Design review of an antibody Fv against an Actinomycetes acylphosphatase

An aspartate projects from a helix of this Actinomycetes acylphosphatase into the first CDR loop of the antibody's light chain. Nearby, CDR-L2 lies along a target strand, and CDR-H3 reaches the target's N-terminus and acidic loop residues. All structures and binding outcomes here come from computation, not measurement.

Target sequence: MIRVRAVVTGTVQGVGFRYATYREAQRLGLAGLVRNQADGGVEVEAEGDADAVGQLVTWLKAGPAHARVRQVRVSGREPRGDTGFEVEGDT

Starting design: VH: QVQLVQSGAEVKKPGASVKVSCKASGYTSTDYYINWMRQAPGQGLEWMGWIRTSDGATTYADKFQGRVTFTLDTSISTAYMELSRLRSDDTAVYYCARGRDRRSAGIFFKWGQGTLVTVSS VL: DVVMTQSPLSLPVTLGQPASISCRSSQSLINSRGVSRLHWYLQKPGQSPQLLIYLVSILAWGVPDRFSGSGSGTDFTLKISRVEAEDVGVYYCMQSLQLPATFGQGTKLEIK

This is the structural model for those sequences.
């Protein structure tokens, strides 16, 4: 069980990024959240199996078909015990 | 806070044994690995093996098979490494390290402070 | 055993300049789930090693974002965008795909 926070920059809002991240997280069995950032980025927190988290990080570097990902910066966090993956509104 | 605190420095003669302790605190998981590494003076790091804390299952690197034994005392959250038939080239700093759980076993999030073992006649 | 080879072994750097360390494995580090099991540790003078980067590109807790990791398969890179005095020490890559876990030889970073 590990948890990460990823900040995805580029042309990543308004392209279905949050929904696609949710679907990928569910496929991988990960808990956490995804939300838009005010500066145009997407923030993802994910926790679960180390390999599943690694797969999500790799997926974020490409994103869904219409995204243009410039950078993904990822740092570790303490797991929180989340049981689902949430798509949060714009904050 | 997570800590690994190791026992103090040891001086041993060739042919003796040494037992190094590694006490864990601050984590609540009981299903992880304690890894053991060593570092000879001026040299790099070498993995010696691991012990799984849930059931005591061990894996030893081939180089140490037959000379090293890992044990646990789960009542005090302490792992031990015993190295027998010591030689002068066993002089090194010995480290314990751990992941968060079984699936992060190879990611050493925390390291002990190290234990210098000196083997000299 | 998987052999890990670092380059360079000695890295003198001017404060504020970038630094780059290469790590190459003798076999692919990609596991059955497509994840490269490659990690970086920093051993500062007189200290035990500390986790710096894991799974190629994830920064450990408290590691500043001037550090980054990249690569896949057999070729990996650690970068420091602007070297600071506190970055002095020996950097080790390590693979955790196959037992025994194996480390690179270390790269000694020092201020020139």

Numbering runs sequentially along each chain. Antibody residues are marked heavy or light, and all others belong to the target. Each mutant is compared with the parent sequence, meaning the best design up to that point.

Mutant 1. Light leucine 59 to valine shortens a CDR-L2 residue that rests against Ser75 and forms backbone hydrogen bonds with Val74 and Gly76. Computed binding is about the same, and leucine stays. Valine loses the Ser75 contact but keeps the backbone pairing, which probably matters more.

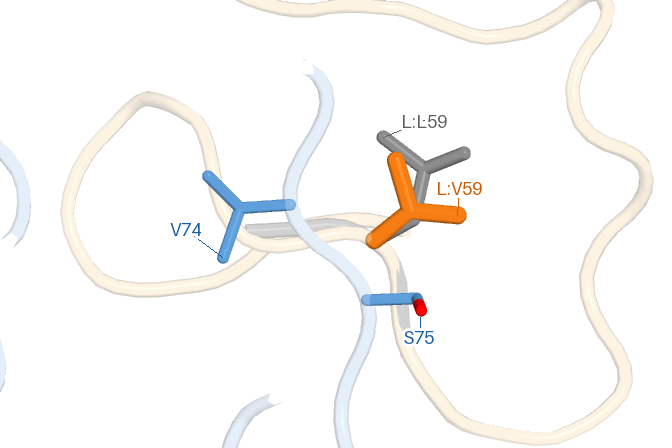
Light leucine 59 to valine, with the old side chain gray, the new one orange, and target residues Val74 and Ser75 blue. Throughout, dashed lines are the polar contacts of just the one model drawn; the description keeps to bonds found in a majority of the models.

Mutant 2. Heavy arginine 103 to threonine is paired with light serine 57 to lysine. The arginine forms a salt bridge with Asp49, while the serine grazes Val57, Lys61 and Val74. The pair comes out level in the prediction and is not kept. Threonine contacts Asp49 and hydrogen-bonds to the Ala50 backbone, and the new lysine lies against Val57 and the like-charged Lys61. Gains and losses may cancel.

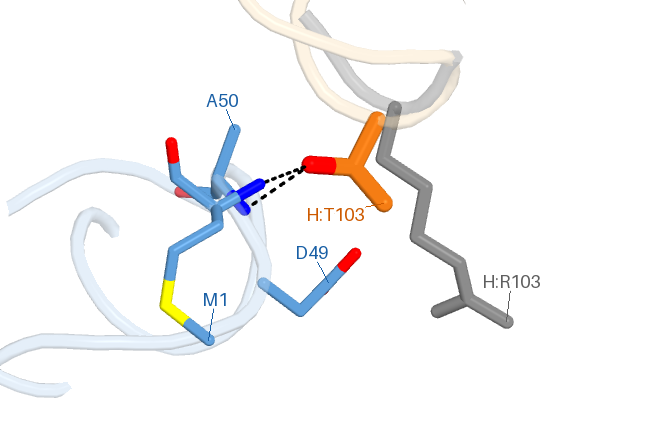
Heavy arginine 103 to threonine, near Met1, Asp49 and Ala50.

Mutant 3. Light arginine 33 to tyrosine comes with light isoleucine 58 to phenylalanine. The arginine makes a salt bridge to Asp49, lies against Asp51 and hydrogen-bonds to Gln55; the isoleucine touches Val4, Val74 and Ser75. This mutant is expected to be a weaker binder and is dropped. Tyrosine retains only packing against Asp51 and Gln55, while phenylalanine trades Ser75 for Val53 and Val57. This comparison alone cannot assign the loss to either.

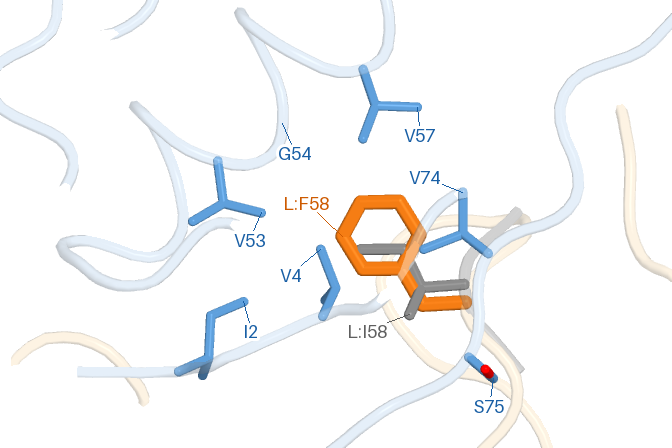
Light isoleucine 58 to phenylalanine, among Val4, Val53, Val57, Val74 and Ser75.

Mutant 4. Light serine 57 to leucine enlarges a residue that only brushes Val57, Lys61 and Val74. Computed binding goes down, so serine stays. Leucine settles against both valines, and the contacts do not explain the loss, though its branched bulk may fit poorly.

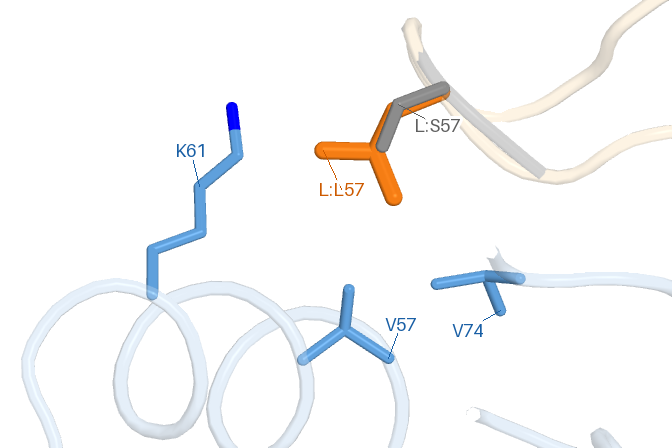
Light serine 57 to leucine, facing Val57, Lys61 and Val74.

Mutant 5. Light arginine 33 to tyrosine is made alone, replacing the residue that engages Asp49, Asp51 and Gln55. It comes out ahead in the prediction and becomes the parent sequence. The ring lies against Asp51 and Gln55, and covering this helix surface is apparently worth more than the arginine's salt bridge and hydrogen bonds. The loss in mutant 3 now points to light Phe58, perhaps too bulky for its patch of valines.

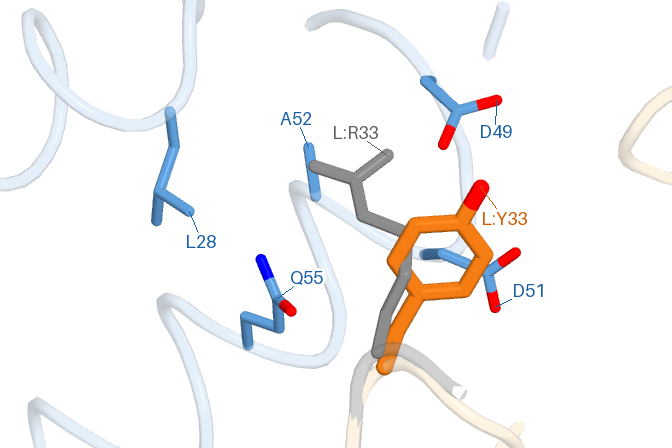
Light arginine 33 to tyrosine, with Asp49, Asp51 and Gln55.

Mutant 6. Light tyrosine 33 to asparagine removes the ring from Asp51 and Gln55, while light serine 57 to isoleucine replaces the faint contact with Val57, Lys61 and Val74. Computed binding goes down sharply, and both mutations are discarded. Asparagine still touches both helix residues and hydrogen-bonds to Asp51, and isoleucine meets Val74. The lost ring and the added branched bulk could both contribute, but their shares are unknown.

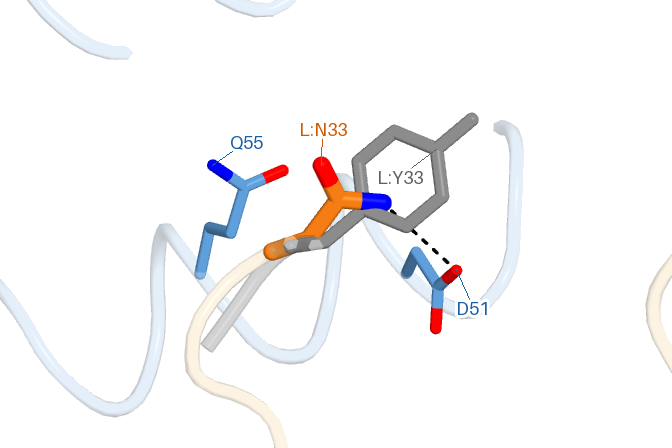
Light tyrosine 33 to asparagine, beside Asp51 and Gln55.

Mutant 7. Light arginine 37 to tyrosine replaces a salt-bridge partner of Asp51. The mutant is expected to be a stronger binder and takes over as the parent sequence. Tyrosine hydrogen-bonds to Asp51, although heavy Phe109 loses contact with Ile2 and light Val35 with Gln55. A neutral, more rigid donor may be less costly to bury here than arginine.

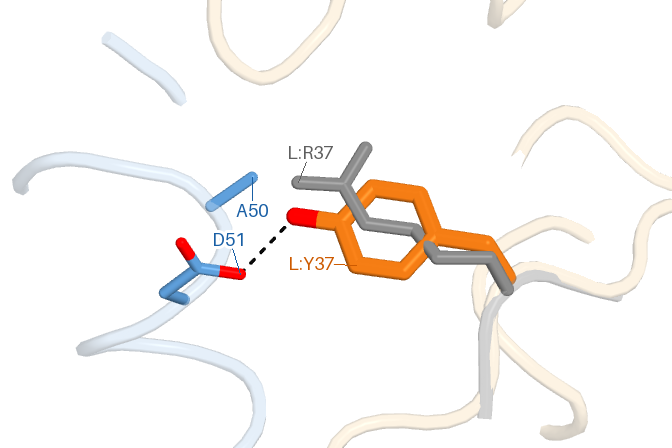
Light arginine 37 to tyrosine, next to Ala50 and Asp51.

Mutant 8. Heavy serine 104 to alanine is combined with light leucine 97 to valine. The serine skims Ile2, and the leucine has no lasting target contact. Computed binding goes up, and both mutations join the parent sequence. Alanine only grazes Ile2 and Ala50, and valine makes no consistent contact. However, heavy Arg100 gains a hydrogen bond to the Met1 backbone and contact with Pro79, and heavy Arg103 now lies against Asp51. The benefit may come from CDR-H3 resettling, with neither mutation separately credited.

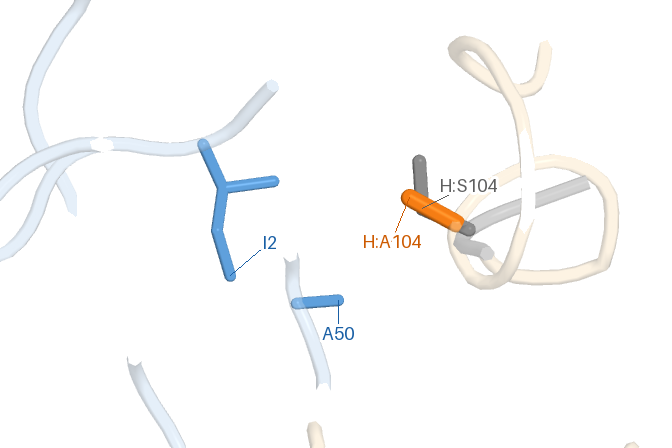
Heavy serine 104 to alanine, near Ile2 and Ala50.

Mutant 9. Heavy arginine 102 to lysine alters a residue that scarcely reaches Asp49. The prediction is essentially unchanged, and arginine remains. Lysine offers the same charge and the same marginal contact, which likely explains the tie.

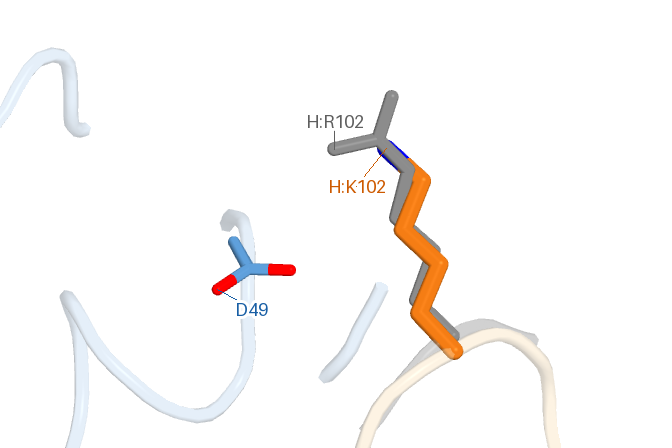
Heavy arginine 102 to lysine, with Asp49.

Mutant 10. Light tryptophan 61 to leucine removes a ring that rests on Arg77. Computed binding holds about steady, and the parent sequence stands. Leucine merely brushes Gly76 and Arg77, and a backbone hydrogen bond between light Tyr33 and Gln55 disappears. The ring's contact seems to add little.

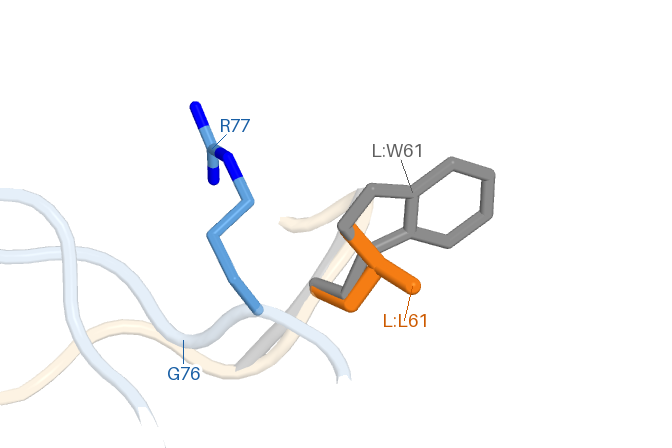
Light tryptophan 61 to leucine, beside Gly76 and Arg77.

Mutant 11. Heavy arginine 103 to asparagine changes a residue whose salt bridge is now with Asp51. The mutant roughly ties in the prediction and is not adopted. Asparagine hydrogen-bonds to Asp49 and Asp51, suggesting that a neutral donor can stand in for the charge, as threonine may have in mutant 2.

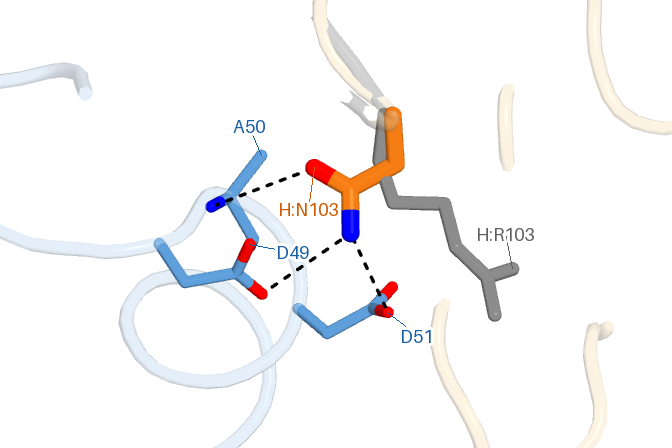
Heavy arginine 103 to asparagine, near Asp49, Ala50 and Asp51.

Mutant 12. Light asparagine 31 to lysine puts a positive charge in place of a hydrogen-bond partner of Asp51. It comes out behind in the prediction and is dropped. Lysine finds no stable contact, and the hydrogen bonds from heavy Arg100 to Met1 and light Tyr33 to Gln55 are lost. Despite its complementary charge, lysine is probably too long here.

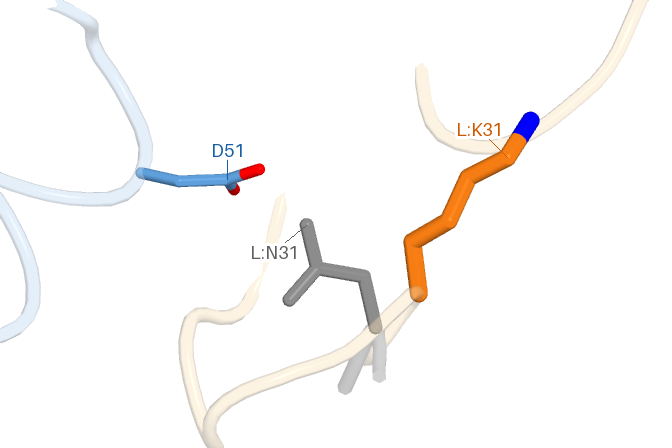
Light asparagine 31 to lysine, with Asp51.

Mutant 13. Light asparagine 31 to threonine swaps the same Asp51 partner for a short, branched one. Computed binding goes down, and asparagine stays. Threonine keeps a hydrogen bond to Asp51, and light Tyr37 gains packing against Ala50 and Asp51, but heavy Arg103 loses its Asp51 packing and light Tyr33 its Gln55 bond. The geometry of the donor may matter to its neighbours.

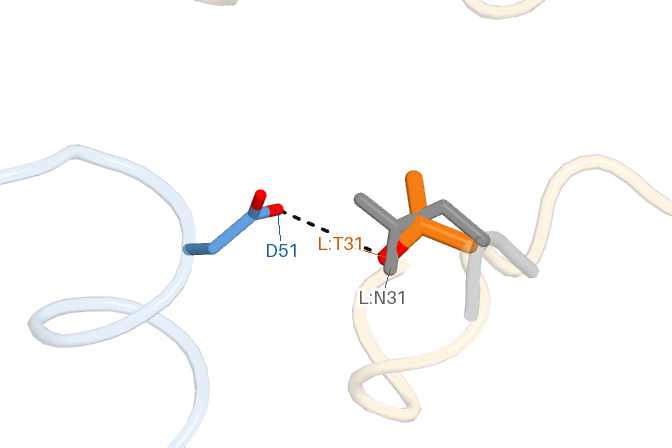
Light asparagine 31 to threonine, with Asp51.

Mutant 14. Light leucine 59 to phenylalanine enlarges the residue that touches Ser75 and pairs with the Val74 and Gly76 backbone. Binding is expected to be similar, so leucine is retained. Phenylalanine keeps those contacts and adds Arg73, while light Asp65 loses its backbone hydrogen bond to that arginine. As with valine, the preserved strand pairing seems to count most.

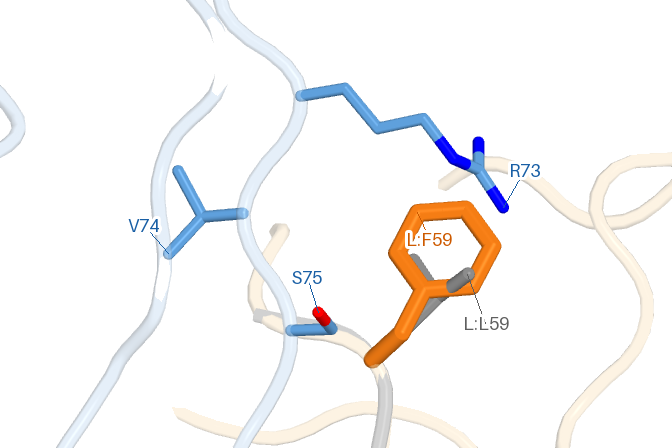
Light leucine 59 to phenylalanine, along Arg73, Val74 and Ser75.

Mutant 15. Light asparagine 31 to tyrosine sets a ring where the amide bonds to Asp51. The result is expected to be a weaker binder and is not kept. Tyrosine hardly reaches Asp51, light Tyr33 and heavy Arg103 stop packing against it, and heavy Arg100 loses its Met1 bond. The ring probably crowds the cluster around the aspartate.

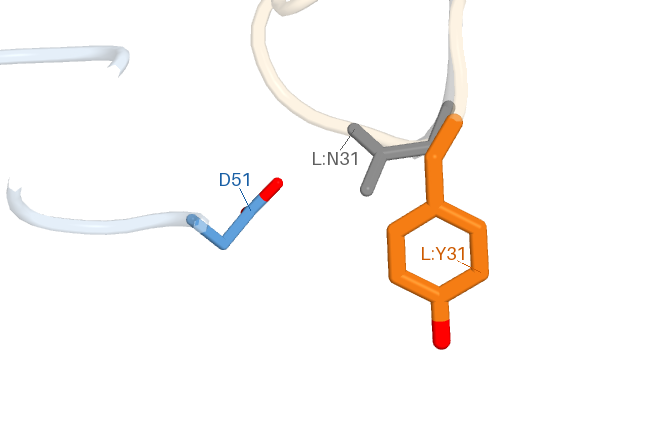
Light asparagine 31 to tyrosine, with Asp51.

The best design is mutant 8, which comes out far ahead of the start in the prediction and has a confidently modelled interface. It carries light arginine 33 to tyrosine, light arginine 37 to tyrosine, light leucine 97 to valine and heavy serine 104 to alanine.

Final design: VH: QVQLVQSGAEVKKPGASVKVSCKASGYTSTDYYINWMRQAPGQGLEWMGWIRTSDGATTYADKFQGRVTFTLDTSISTAYMELSRLRSDDTAVYYCARGRDRRAAGIFFKWGQGTLVTVSS VL: DVVMTQSPLSLPVTLGQPASISCRSSQSLINSYGVSYLHWYLQKPGQSPQLLIYLVSILAWGVPDRFSGSGSGTDFTLKISRVEAEDVGVYYCMQSVQLPATFGQGTKLEIK

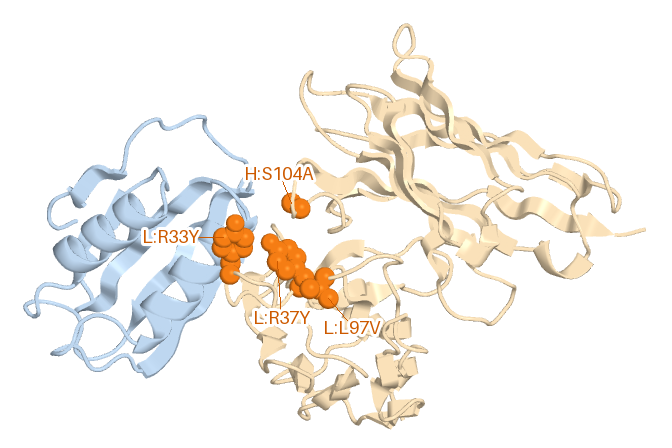
The final complex, with the target pale blue, the antibody pale orange, and side chains that differ from the start as orange spheres.

Against this target, the predictions favor surrounding Asp51 with well-fitted, neutral CDR-L1 side chains: light Asn31 and Tyr37 as hydrogen-bond donors, and light Tyr33 and Val35 for packing. Tyrosine is preferred to arginine at light 33 and 37, acidic as the site is. Along the strand, they favor light Ile58 against Val4 and Val74, with backbone pairing at light 59, where the side chain can vary. In CDR-H3, heavy Arg100 pairs with Glu78 and joins heavy Asp101 in holding the Met1 backbone, while heavy 103 accepts a charged or neutral donor. Heavy Ala104 and light Val97 are favored as a pair, and heavy 102 and light 61 tolerate the replacements tried. The predictions argue against lysine, threonine or tyrosine at light 31, branched hydrophobic residues at light 57, and probably phenylalanine at light 58.